Q: The target is a putative site-specific integrase-resolvase from Paracoccaceae.

Target sequence: MNAPEYRPPPHDANADPLLSDWMDRQELAETLGISVETLRRWQAQGIGPPLAKLGRRVLYRREAVRQWMVTREMGWGESQ

Starting nanobody, numbered sequentially along the chain: EVQLVESGGGLVQAGGSLRLSCVASGIDLENEILAWYRQPPGNERDWVATIFRGWTRYADSVKGRFTVSRDNAKNTLYLQMNSLEPEDTATYYCWDLTNSIWGQGTLVTVSS

A: All structures and effects on binding here are computed predictions, not measurements.

Q: Is the Thr50Ser variant a poorer binder than its parent, the starting nanobody?

A: Yes, it is predicted to be poorer. Thr50, in the binder's CDR2 loop, hydrogen-bonds to the backbone of target Thr31, whereas the variant has no reliable bound pose. Serine keeps the hydroxyl but lacks the methyl group, which may help hold that hydroxyl in place. The parent stays.

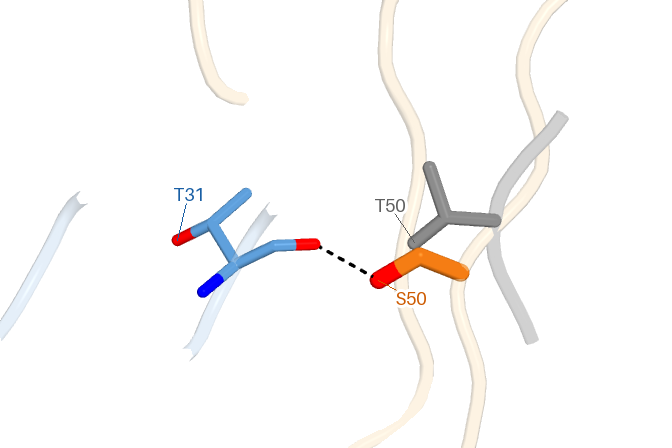
Thr50Ser beside target Thr31, with the old side chain in gray, the new one in orange and the target in blue. Dashes in these pictures mark polar contacts in a single prediction; only those that persist from model to model count as bonds in the text.

Q: What is the verdict on Gly54Leu + Arg57Gln?

A: Neutral, by prediction, so neither is kept. In CDR2, position 54 makes no lasting contact as glycine or leucine. Arg57 rests against target Leu32, while the shorter glutamine only grazes Leu32 and Gly33, suggesting that this packing matters little.

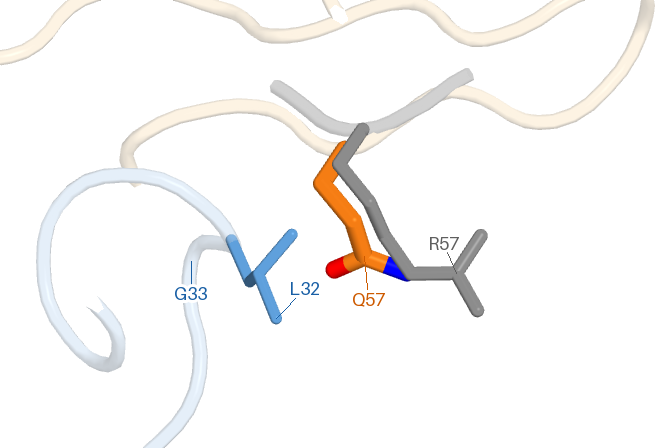
Arg57Gln with target Leu32 and Gly33.

Q: Is Phe52Val + Arg53Pro a gain or a loss for binding?

A: A predicted loss. In the parent's CDR2, Phe52 lies against target Met69 and Val70, and Arg53 forms a salt bridge with target Glu73. The variant cannot be placed with confidence. Valine offers less hydrophobic surface, and proline removes the charge and constrains the backbone, so either could be responsible.

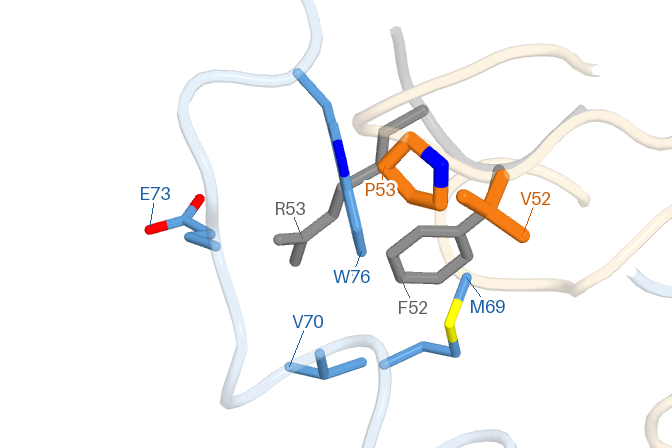
Phe52Val + Arg53Pro laid onto the parent's pose, with target Met69, Val70, Glu73 and Trp76.

Q: Can Arg53Gly + Trp55Phe out-bind the parent?

A: No, it is expected to fall short. Trp55 in CDR2 nestles among target Leu32, Met69 and Trp76, a hydrophobic patch that a smaller ring may cover less well. Glycine, meanwhile, cannot replace Arg53's salt bridge. The variant's pose is uncertain, and the two effects cannot be separated.

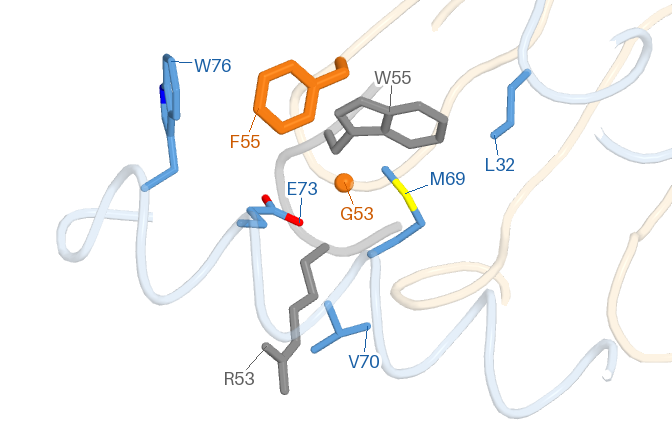
Arg53Gly + Trp55Phe with target Leu32, Met69, Val70, Glu73 and Trp76.

Q: How does Ile33Val compare with the parent in affinity?

A: Its computed affinity matches closely. Ile33 in CDR1 presses against target Val65 and Met69. Valine, one carbon smaller, merely brushes Met69, and binder Leu97 also loses its contact with target Arg62. A smaller hydrophobic residue seems tolerable here, but brings no advantage, so Ile33 stays.

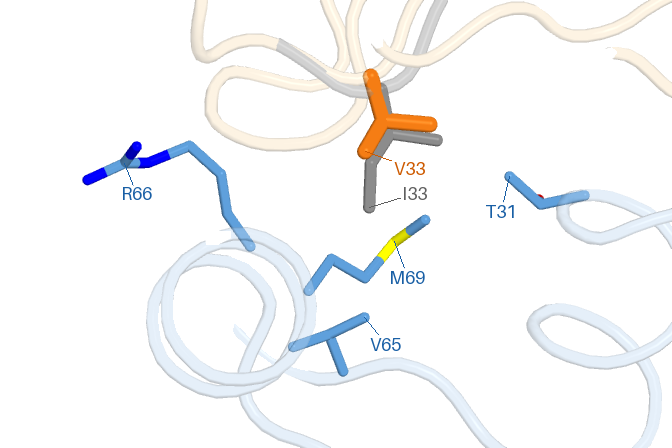
Ile33Val with target Thr31, Val65, Arg66 and Met69.

Q: Is binding lower or higher after Glu32Tyr?

A: Lower, as modelled. Glu32 in CDR1 only skims target Arg66, and the tyrosine variant has no dependable pose. So light a contact hardly explains the result, though the glutamate's negative charge may attract the arginine from a distance.

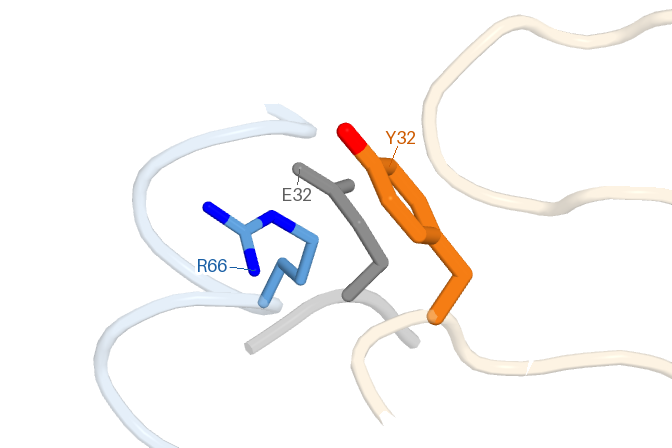
Glu32Tyr with target Arg66.

Q: Is Leu97Gly + Thr98Asn a poorer binder than the parent?

A: Yes, the prediction is poorer binding. In CDR3, Leu97 sits against target Met23, Thr31 and Arg62, while Thr98 lightly touches target Arg62, Glu63 and Arg66. The variant's contacts are unclear. Glycine plausibly leaves a gap and loosens the loop, but this step does not isolate it.

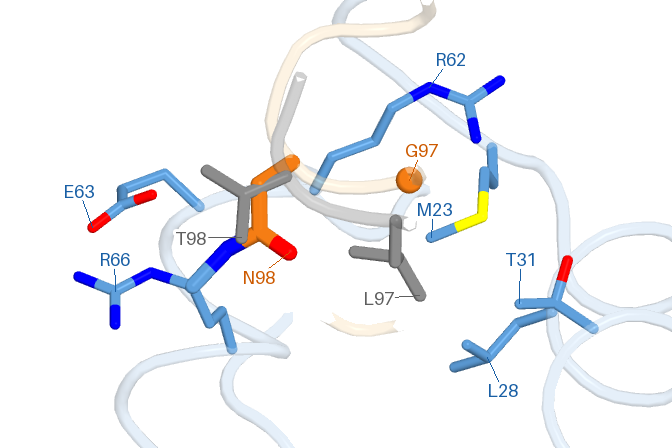
Leu97Gly + Thr98Asn with target Met23, Thr31, Arg62, Glu63 and Arg66.

Q: What is the verdict on Phe52Thr + Ser100Gly?

A: Predicted to be detrimental. A small polar side chain replaces the ring that covers target Met69 and Val70, and CDR3 gives up the serine that leans on target Arg62. No convincing pose emerges, and reduced packing at either site could be why.

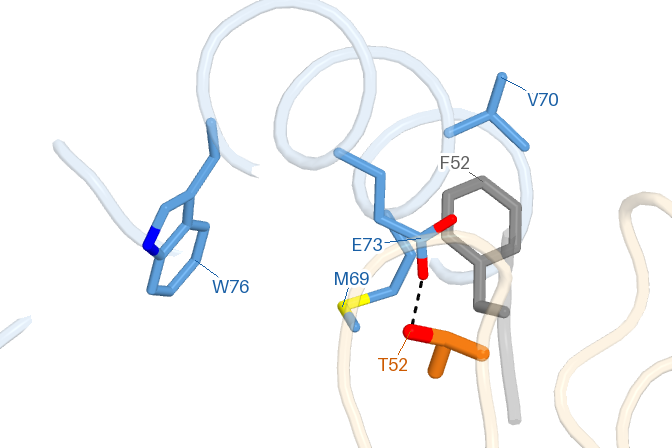
Phe52Thr with target Met69, Val70, Glu73 and Trp76.

Q: Is Leu97Asn + Ser100Thr a gain or a loss?

A: A predicted gain, and this variant becomes the parent. Asn97 keeps leucine's contacts with target Met23 and Thr31, but hydrogen-bonds to target Arg62 where leucine simply packs. Thr100, like serine, rests on that arginine.

Elsewhere, binder Ile33, Thr50 and Arg53 gain packing against target Arg66, Thr31 and Glu73 respectively, while binder Trp95 loses its packing against Thr31. An amide oxygen suits arginine's hydrogen-bond donors, which may explain the improvement, but the credit belongs to the pair.

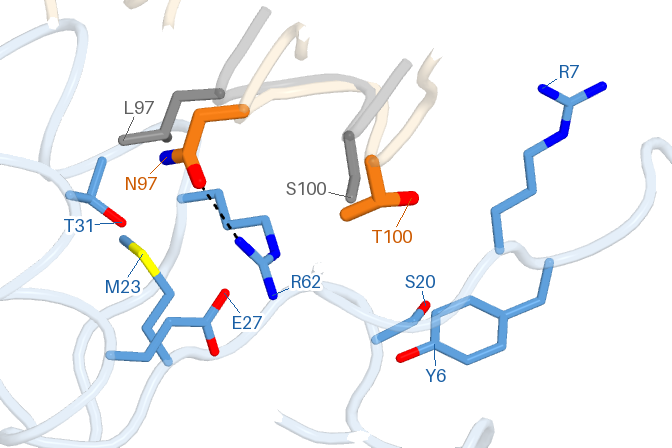
Leu97Asn + Ser100Thr with target residues including Met23, Thr31 and Arg62.

Q: Can Arg53Leu out-bind this new parent?

A: No, it falls far short in the prediction. Arg53 both lies along target Glu73 and forms a salt bridge with it, and with leucine the binder has no trustworthy placement. As a lone substitution, this points to the charge pair as an important anchor.

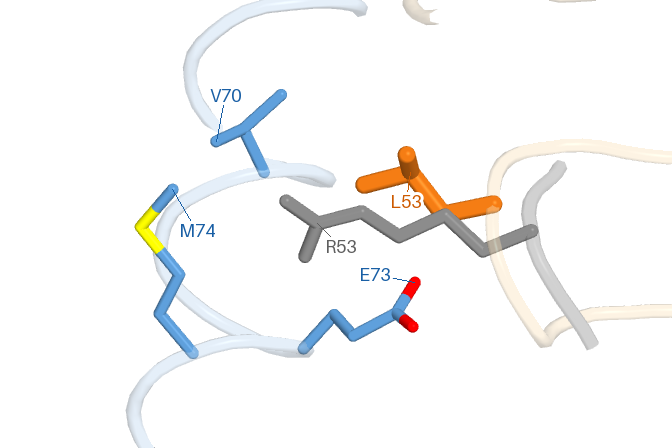
Arg53Leu with target Val70, Glu73 and Met74.

Q: How does Asn97Tyr compare with the parent in affinity?

A: Its predicted affinity is far lower. Asn97 fits against target Met23 and Thr31 while bonding to Arg62, whereas the variant's pose is unresolved. The aromatic ring is probably too bulky for a site that accommodates asparagine or leucine.

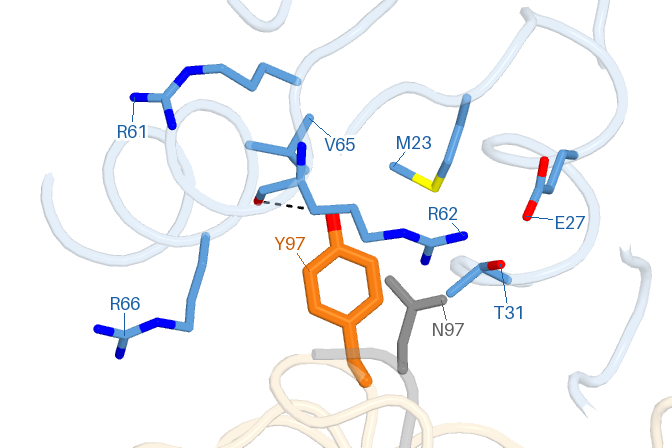
Asn97Tyr with target residues including Met23, Thr31 and Arg62.

Q: Is binding lower or higher after Asn31Asp + Asn97Leu?

A: Much lower, as computed. Asn31 in CDR1 makes a backbone hydrogen bond to target Arg66, and Asn97 bonds to target Arg62. The variant cannot be positioned reliably. Leucine's side chain cannot make the Arg62 bond, yet the starting design holds a pose with Leu97, so aspartate may share the blame, however attractive a negative charge near Arg66 looks.

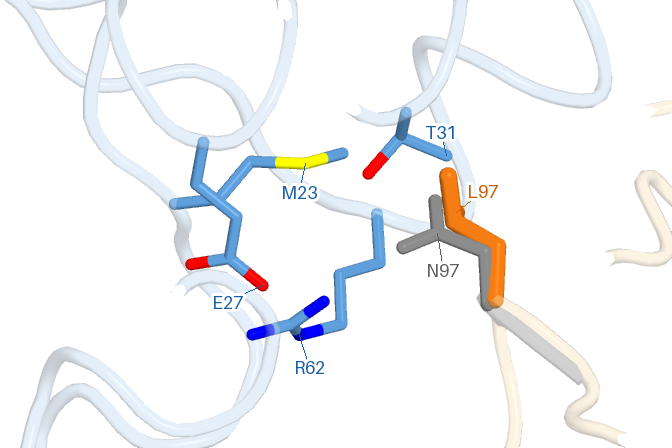
Asn97Leu with target Met23, Glu27, Thr31 and Arg62.

Q: Is Gly54Ser a poorer binder than the parent?

A: No, it is predicted to be better, and it is carried forward. Neither residue holds a steady contact at this step, but neighbouring Arg53 gains packing against target Val70. The benefit may be indirect, with serine favoring a useful shape of CDR2.

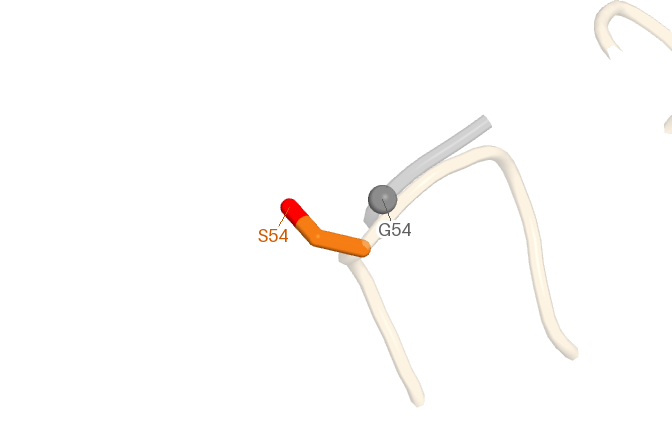
Gly54Ser, with no target residue close enough to be drawn.

Q: What is the verdict on Ile33Thr + Phe52Ile?

A: Strongly detrimental, by prediction. In this parent, Ile33 contacts target Val65 and Arg66, and Phe52 spans target Met69, Val70 and Glu73. The variant yields no credible pose. One substitution adds polarity and the other removes a broad ring, so either could spoil the fit to this helical surface.

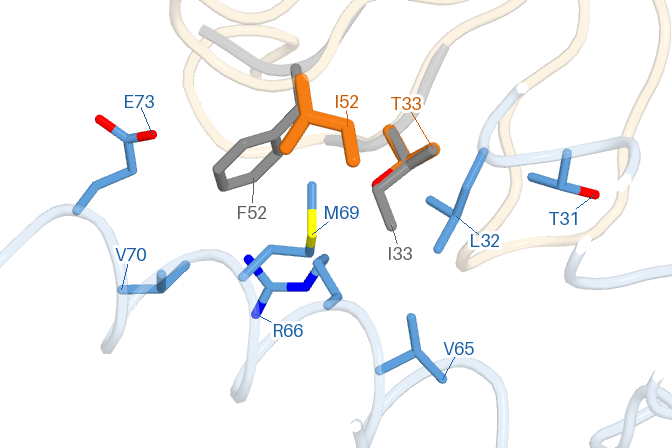
Ile33Thr + Phe52Ile laid onto the parent's pose, with target residues including Val65, Arg66, Met69, Val70 and Glu73.

Q: Is Leu29Val + Asn31Gln a gain or a loss?

A: A modelled gain, and both pass into the parent. In CDR1, position 29 has no persistent target contact before or after, and Gln31 keeps the backbone hydrogen bond to target Arg66.

The differences appear in CDR2: Phe52 gains packing against Arg66, while Trp55 hydrogen-bonds to the backbone of target Leu32 and meets target Ile34. The loops may settle differently, but the local contacts do not show which substitution matters.

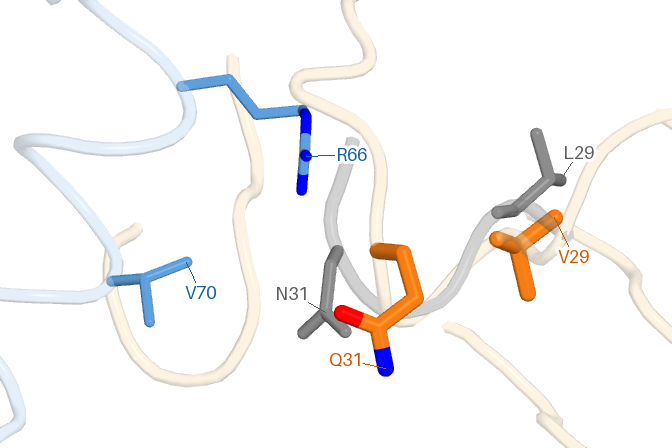
Leu29Val + Asn31Gln with target Arg66 and Val70.

Q: Can Thr56Ile + Thr98Asn out-bind the parent?

A: Yes, it is predicted to, and both are kept. Position 56 in CDR2 has no stable target contact either way. Where Thr98 only grazes target Arg62, Glu63 and Arg66, Asn98 packs against Arg62 and hydrogen-bonds to Glu63. Binder Arg57 loses its packing with target Leu32.

The amide's longer reach is a plausible cause, though Ile56 may contribute. The result also hints that glycine is the problem in Leu97Gly + Thr98Asn, although that step has a different parent.

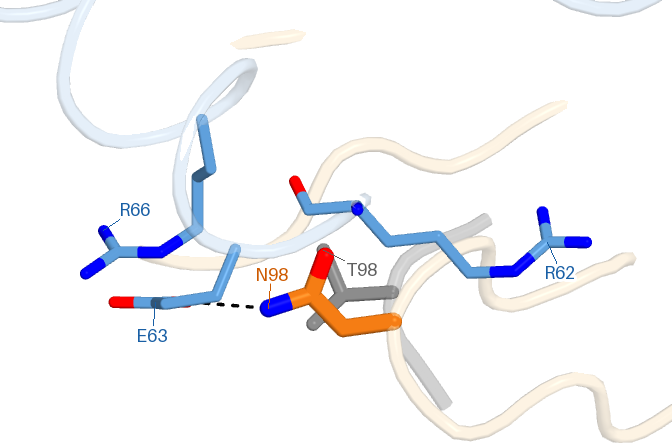
Thr98Asn with target Arg62, Glu63 and Arg66.

Q: Which design is best overall?

A: The one carrying Leu29Val + Asn31Gln + Gly54Ser + Thr56Ile + Leu97Asn + Thr98Asn + Ser100Thr: EVQLVESGGGLVQAGGSLRLSCVASGIDVEQEILAWYRQPPGNERDWVATIFRSWIRYADSVKGRFTVSRDNAKNTLYLQMNSLEPEDTATYYCWDNNNTIWGQGTLVTVSS

It is predicted to bind far better than the start, with a confidently modelled interface. In this complex, binder Ser54 also hydrogen-bonds to target Glu73.

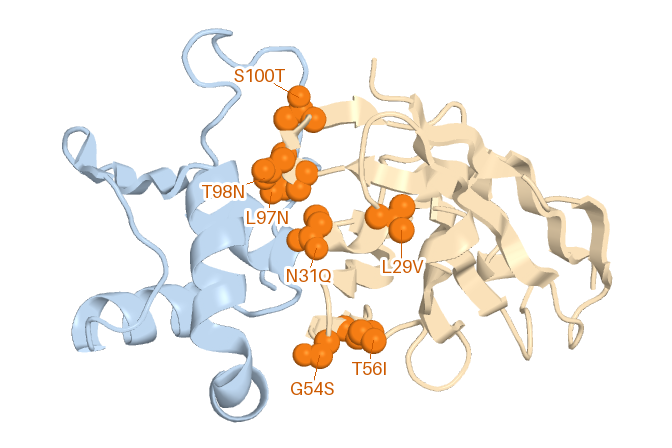
The whole final complex, with the target in pale blue, the binder in pale orange and the side chains that differ from the start as orange spheres.

Q: What does this target want from a binder?

A: The predictions favor a hydrophobic centre flanked by matched polar groups. Binder Ile33, Phe52 and Trp55 gather around target Met69, with aromatic rings apparently preferred at 52 and 55, and valine tolerated at 33. Thr50 is preferred over serine against target Thr31.

On one flank, they favor arginine at binder 53 and serine at 54, facing target Glu73. On the other, they favor compact amides at binder 97 and 98 for target Arg62 and Glu63, alongside Thr100, though these all arrive in paired substitutions. Binder Gln31 holds target Arg66 through a backbone bond. Framework residues Tyr37, Glu44, Trp47 and Trp102 also touch the target, but their importance is untested.

The predictions argue most clearly against leucine at binder 53 and tyrosine at 97, and also against tyrosine at 32. Less directly, paired steps warn against shrinking the aromatics, making 33 polar, or placing aspartate at 31 or glycine at 97 or 100.